Side-chain swaps in a minibinder against restriction endonuclease subunit S

A largely hydrophobic surface with charged groups scattered around it poses a problem of fit: a binder has to cover the nonpolar side chains without crowding them or stranding polar groups away from water. Here that surface belongs to a bacterial restriction endonuclease subunit S, possibly a single domain of it. Every structure and binding effect below is predicted by computation, not measured.

Target sequence: MERRIDDELPFEIPENWCWCRLGTIAAVLGGKRIPAGRKLTECNTGHVYIRVSDMTDGGVSTDRLLYVPEDIYPSISKYIINKADVFITVAGTIGRVGKIPDELDGANLTENADRLVLAVVNQDWLIKVLQSGMIQEQIAEATTQVGQPKLAIVRIERFLIPLPPLHEQERIVSAINTTLSIVQKL

The starting binder has 68 residues and four helices: MSKPAKNIYYLIKILDEEAGEKLLKKIESAKKNGKYIEKIEEIHEVFKKYGLDTFEKLFSEVLKEIKK

Predicted complex (target, then binder):
């Protein structure tokens, strides 16, 4: 039975929406650094390694990809991100949120980002919510004001996410994007 | 700001802060001097076309308030 969580909810939501903790609708998994003393290569081994410096406005730049050397790859091969997942940066630049392009499906993920494996939530909806001021202010308070050097998985799992019915989520994202287009025409 | 306008603002702002802020300014201008009513109506039709009943109802309430 799902209910409103408590009196600390950020704002009123429609009756057919609910508030949920992110950890109930996504698995939060860390990436992995390459072994100490080793380096990524510019030679295309087929094993892309996505760094925080590659992550941009909701996506990943493919301009300067680096790769995992073949002899290293078996040791970190599990620590991937898929095209259906959402990333969030947790060290270095904290709070950057996005998805990877289809051609990078299965790439290795830096230890400085977490992979969100989604259940019962639309990918674009979640990206927009995590990019919102509501969530970004929580991230900033947790990391900048109190001097935390890394955003912990437990903290990410506890984010409050407003959740419409699944069948509406994609339509809401589309309607908001159209709204932005209309209001920008000034 | 009326309750329907606040509700629209916060729901849209979650997903796109610029969209929320600019829409709120248009609603405020529409209430003060009648500007942008057609744009607010256009947005209302978008949510109606997507079958988003909660948003459609809120926009309808806002438009009623603007047109008094």
């Amino acid at each position: 039975m799902e209910r409103r969580i408590d009196d600390e909810l950020p704002f009123e939501i429609p009756e057919n929406w609910c508030w949920c903790r992110l950890g109930t609708i996504a698995a939060v998994l860390g990436g992995k650094r390459i072994p100490a003393g080793r380096k990524l290569t510019e030679c295309n081994t087929g094993h892309v390694y996505i760094r925080v410096s590659d992550m941009t406005d909701g996506g990943v730049s493919t301009d300067r990809l680096l790769y995992v050397p073949e002899d290293i790859y078996p040791s970190i091969s599990k620590y991937i991100i898929n095209k259906a997942d959402v990333f969030i940066t947790v060290a270095g630049t904290i709070g950057r949120v996005g998805k990877i392009p289809d051609e990078l499906d299965g790439a290795n993920l830096t230890e400085n980002a977490d992979r969100l494996v989604l259940a019962v939530v639309n990918q674009d909806w979640l990206i927009k919510v995590l990019q919102s001021g509501m969530i970004q202010e929580q991230i900033a308070e947790a990391t900048t004001q109190v001097g935390q050097p890394k955003l912990a998985i437990v903290r990410i799992e506890r984010f409050l996410i407003p959740l419409p019915p699944l069948h509406e989520q994609e339509r809401i994202v589309s309607a908001i994007n159209t709204t932005l287009s209309i209001v920008q025409k000034l | 700001m009326s309750k329907p306008a606040k509700n629209i603002y916060y729901l849209i702002k979650i997903l796109d802060e610029e969209a929320g802020e600019k829409l709120l300014k248009k609603i405020e201008s529409a209430k003060k001097n009648g500007k942008y009513i057609e744009k607010i109506e256009e947005i209302h039709e978008v949510f109606k076309k997507y079958g988003l009943d909660t948003f459609e109802k809120l926009f309808s309430e806002v438009l009623k308030e603007i047109k008094k």

Each variant makes one swap in the current lead, initially the starting design, and is compared with it.

L15W puts tryptophan in the binder's first helix, where leucine rests against target W125, K128 and I176. The swap is predicted to hurt binding. The indole keeps those partners and adds V173, but binder I12 loses target I176, and binder E18 loses target L180 and Q184. The large ring probably pushes its neighbours out of place.

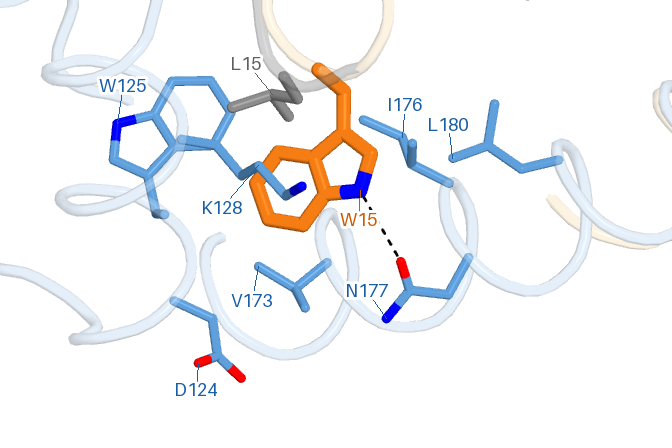
L15W beside target W125, K128, V173 and I176, with the old side chain gray, the new one orange and target residues blue. Only one of the repeated predictions is pictured each time, with dashes for its possible hydrogen bonds; the description keeps to bonds found in a majority of the models.

E18Q removes the charge from a second-helix glutamate that touches target L180 and hydrogen-bonds to Q184. It leaves the modelled grip about the same. Glutamine keeps both interactions, so shape and hydrogen bonding seem to matter more here than charge.

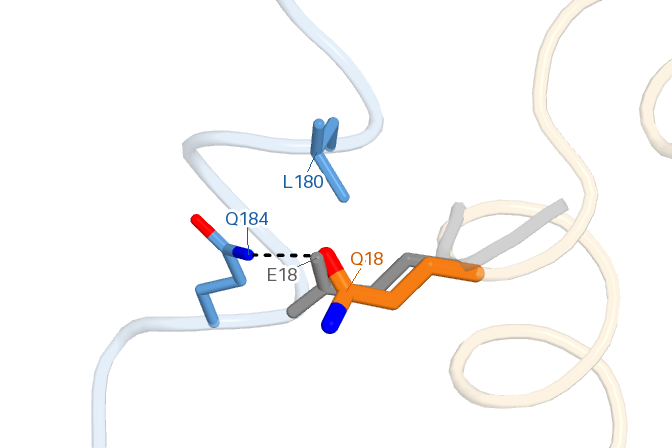
E18Q with target L180 and Q184.

E18Y replaces that same glutamate, the partner of target L180 and Q184, with an aromatic ring. The predicted interaction suffers badly. Tyrosine lies against target W125, V129 and I176 instead, and the hydrogen bond to Q184 is gone. Unlike glutamine, it apparently cannot fit the original arrangement.

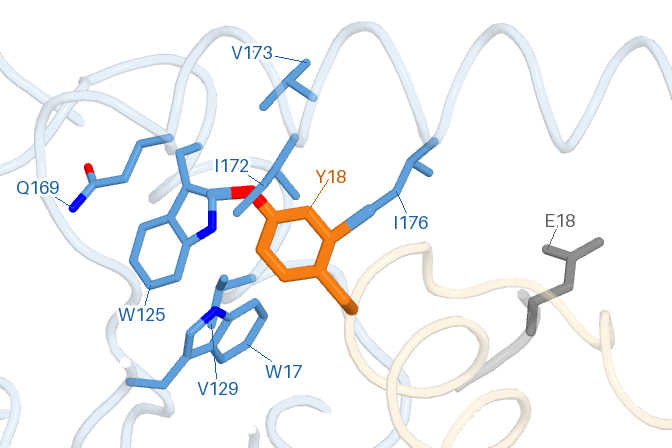
E18Y near target W125, V129 and I176, with the old binder laid onto the new pose.

A19L enlarges a second-helix alanine that touches target L180. The change has little effect on predicted affinity. Leucine also reaches target I176, T179 and V183, but binder E18 loses target L180 and Q184, and binder L23 loses target V183. The gains and losses may cancel.

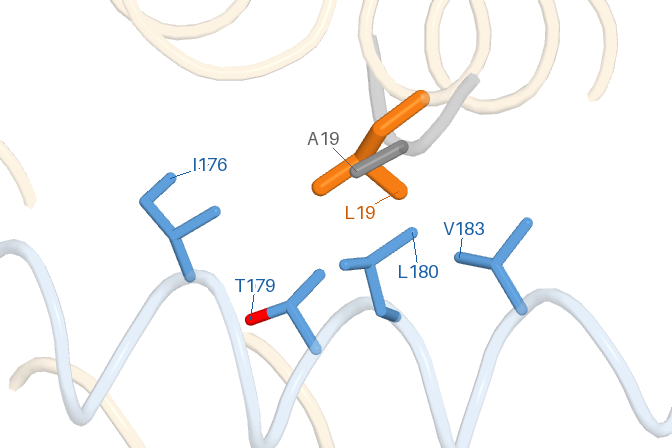
A19L among target I176, T179, L180 and V183.

K22R exchanges positive side chains in the second helix, where lysine leans on target V183. In the model it neither helps nor hurts appreciably. Arginine keeps V183 and extends to Q184; either long side chain can presumably cover the valine while leaving its charge in water.

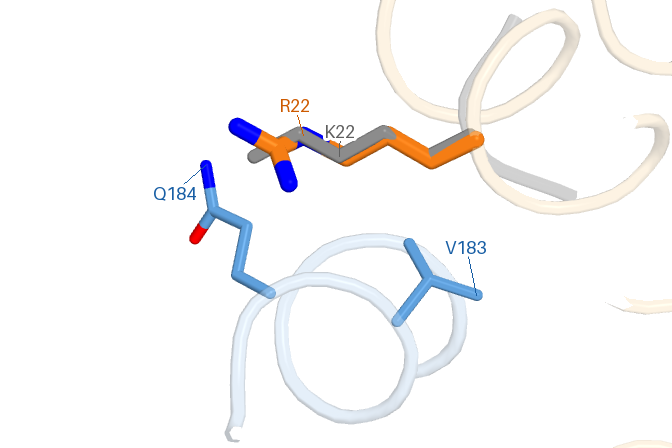
K22R with target V183 and Q184.

Y50P alters the end of the third helix, where tyrosine covers target R171, S174 and A175 and forms a backbone hydrogen bond to R171. Proline loosens the predicted grip. The hydrogen bond survives, but the ring's contacts vanish and binder L52 loses target E168. The aromatic cover probably contributes, though proline may also disturb the helix.

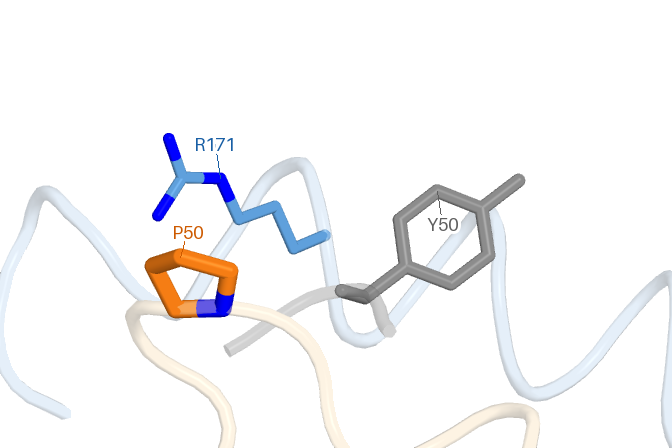
Y50P near target R171, with the old binder laid onto the new pose.

L11H brings a polar ring into the first helix, where leucine sits against target P14 and W17. The computed interaction suffers severely. The variant cannot be placed reliably on the target, so its contacts are unknown. Histidine may be a poor match for these nonpolar partners in both shape and polarity.

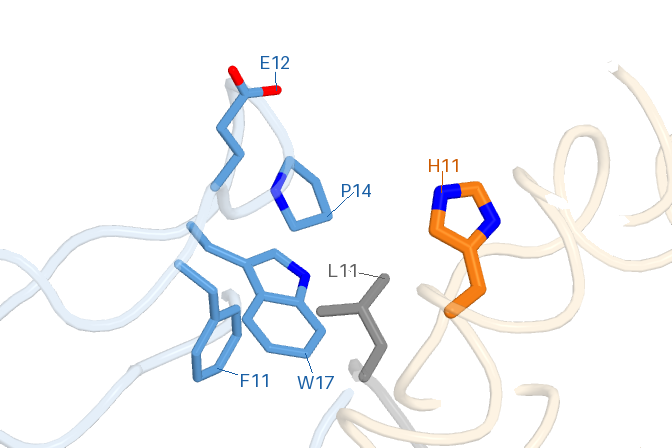
L11H near target F11, E12, P14 and W17, with the variant laid onto the earlier design's pose.

K3S shortens a first-helix lysine that forms a salt bridge with target E12. Predicted affinity hardly changes. Serine makes no lasting contact with the target, which suggests that this peripheral ion pair is worth little, perhaps because water competes for both charges.

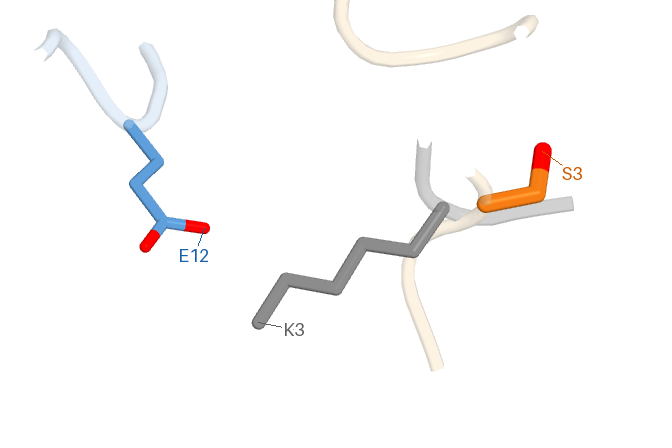
K3S with target E12.

F47L trades a third-helix phenylalanine, lying against target A175 and I176, for leucine. The swap is predicted to hurt binding greatly. No dependable bound arrangement emerges, so contacts cannot explain the loss. Since leucine is also hydrophobic, the ring's size and flat shape may be what matters, at the interface or within the binder's fold.

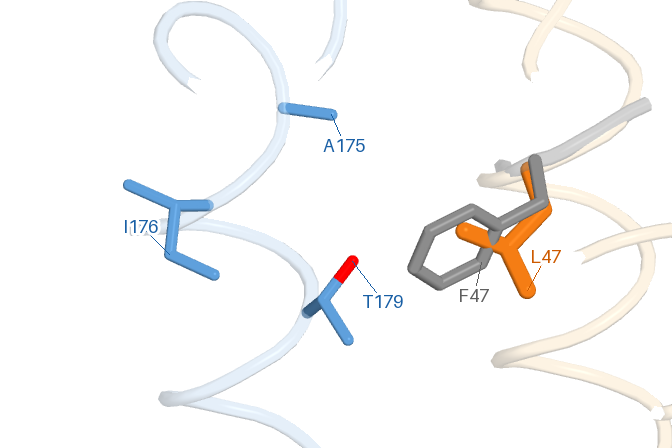
F47L near target A175, I176 and T179.

V46I adds a carbon to the third-helix valine that meets target A175 and T178. This loosens the modelled grip. Isoleucine keeps both partners and adds I182, so the contacts offer no clear explanation. The space may simply suit valine's size better.

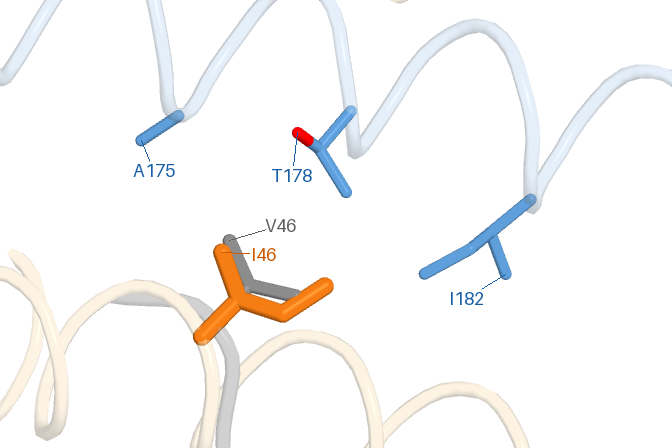
V46I with target A175, T178 and I182.

F55Y adds a hydroxyl to the fourth-helix phenylalanine that rests on target W17 and I172. The predicted interaction benefits, and this variant becomes the current lead. The ring keeps both partners, while binder L15 gains target V173 and binder D16 gains target L180. No hydrogen bond from the hydroxyl to the target appears, so a subtle reseating of the binder may be responsible.

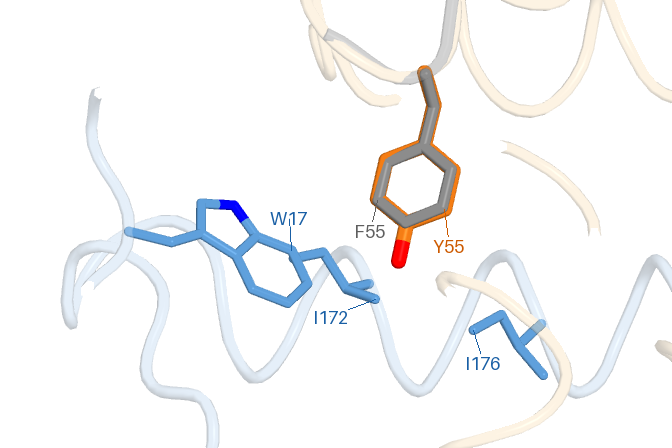
F55Y with target W17, I172 and I176.

V46G, made with Y55 in place, removes the side chain that meets target A175 and T178. Predicted affinity drops sharply. Glycine only grazes T179, and the contacts just gained by binder L15 and D16 disappear. It probably leaves a gap, and its flexibility may weaken the helix.

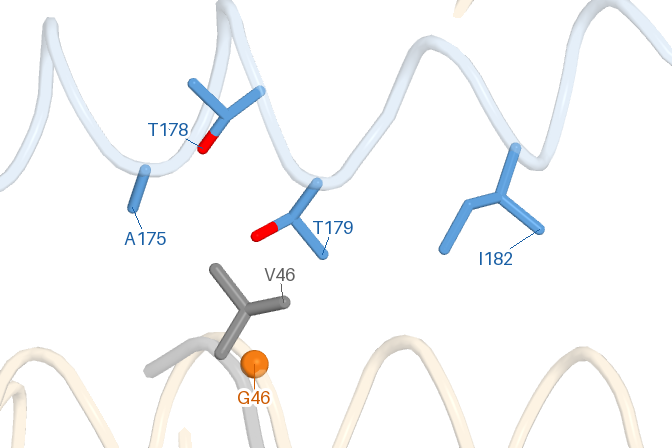
V46G near target A175, T178, T179 and I182.

I14P places proline in the first helix, where the current lead's isoleucine touches target F11, M134 and P162. The swap is expected to hurt binding heavily. Proline keeps F11 and gains a backbone hydrogen bond to S132, but loses M134 and P162. Lost hydrophobic contact and a distorted helix are both plausible causes.

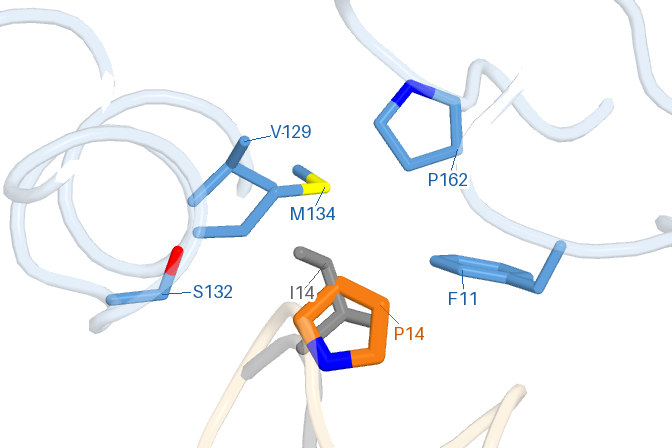
I14P among target F11, S132, M134 and P162.

V46A trims the valine facing target A175 and T178 to a methyl group. It weakens the predicted grip, though less than glycine does. Alanine just brushes T178, and binder I14 loses target P162. With larger and smaller replacements all faring worse, valine appears to match the available space.

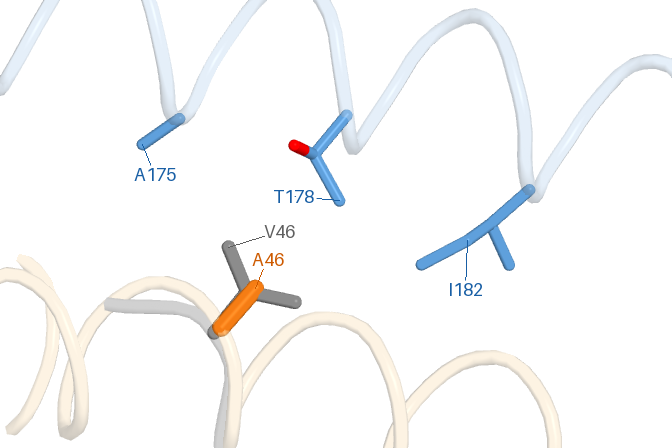
V46A with target A175, T178 and I182.

L11F substitutes phenylalanine for the leucine against target P14 and W17. The modelled interaction suffers. The ring touches target E12, I13 and P14 but misses W17, and a new salt bridge from binder D16 to target K128 does not make up the difference. Like histidine, a flat ring seems to fit less well than branched leucine.

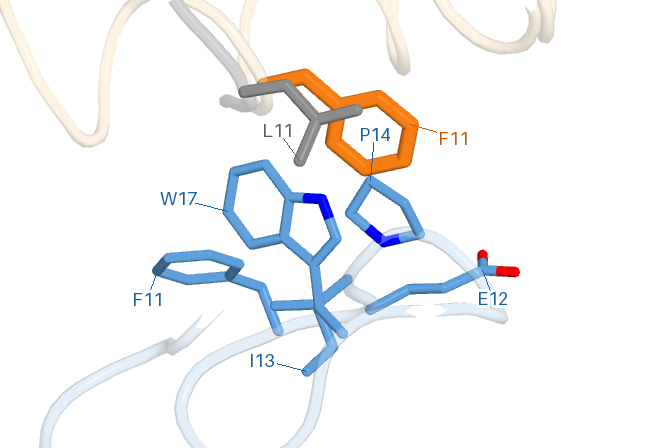
L11F near target E12, I13, P14 and W17.

L15V shortens the leucine that, in the current lead, touches target W125, K128, V129, V173 and I176. The change increases predicted affinity, and this variant becomes the current lead. Valine keeps all but V129, and binder Y55 now reaches target I176. Given the result with tryptophan, less bulk here probably lets the surrounding surfaces settle closer.

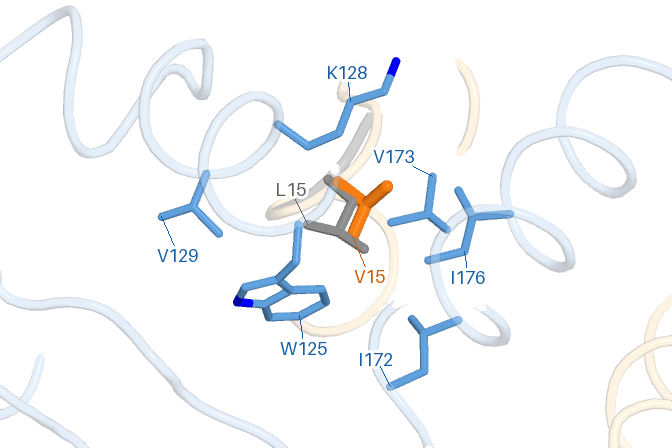
L15V among target W125, K128, V129, V173 and I176.

The best design overall carries F55Y and L15V. Its interface is modelled with confidence, and it is predicted to bind far better than the start.

Final sequence: MSKPAKNIYYLIKIVDEEAGEKLLKKIESAKKNGKYIEKIEEIHEVFKKYGLDTYEKLFSEVLKEIKK

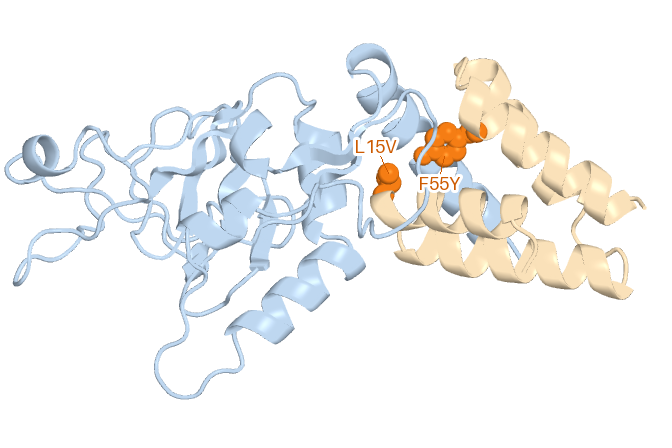
The whole final complex, with the target pale blue, the binder pale orange and the side chains that differ from the start as orange spheres.

For this target, the predictions favor closely sized hydrophobic side chains along the helix from I172 to V183 and the adjoining surface around F11, P14 and W17. In the binder's first helix, that means leucine at 11 against target P14 and W17, isoleucine at 14 against F11, M134 and P162, and a compact valine at 15 against W125, K128, V173 and I176. In the third, it means valine at 46 against target A175 and T178, phenylalanine at 47 against A175 and I176, and tyrosine at 50 over R171. Tyrosine is preferred to phenylalanine at 55, against target W17, I172 and I176.

The edges look more forgiving. Binder position 18 accepts glutamate or glutamine as a partner for target Q184, and the swaps tried at 3, 19 and 22 make little predicted difference. The predictions argue against rings at 11, 15 and 18, proline at 14 or 50, leucine at 47, and either growing or shrinking the valine at 46. They favor a side chain that fits its space and leaves its neighbours seated over one that merely touches more of the target.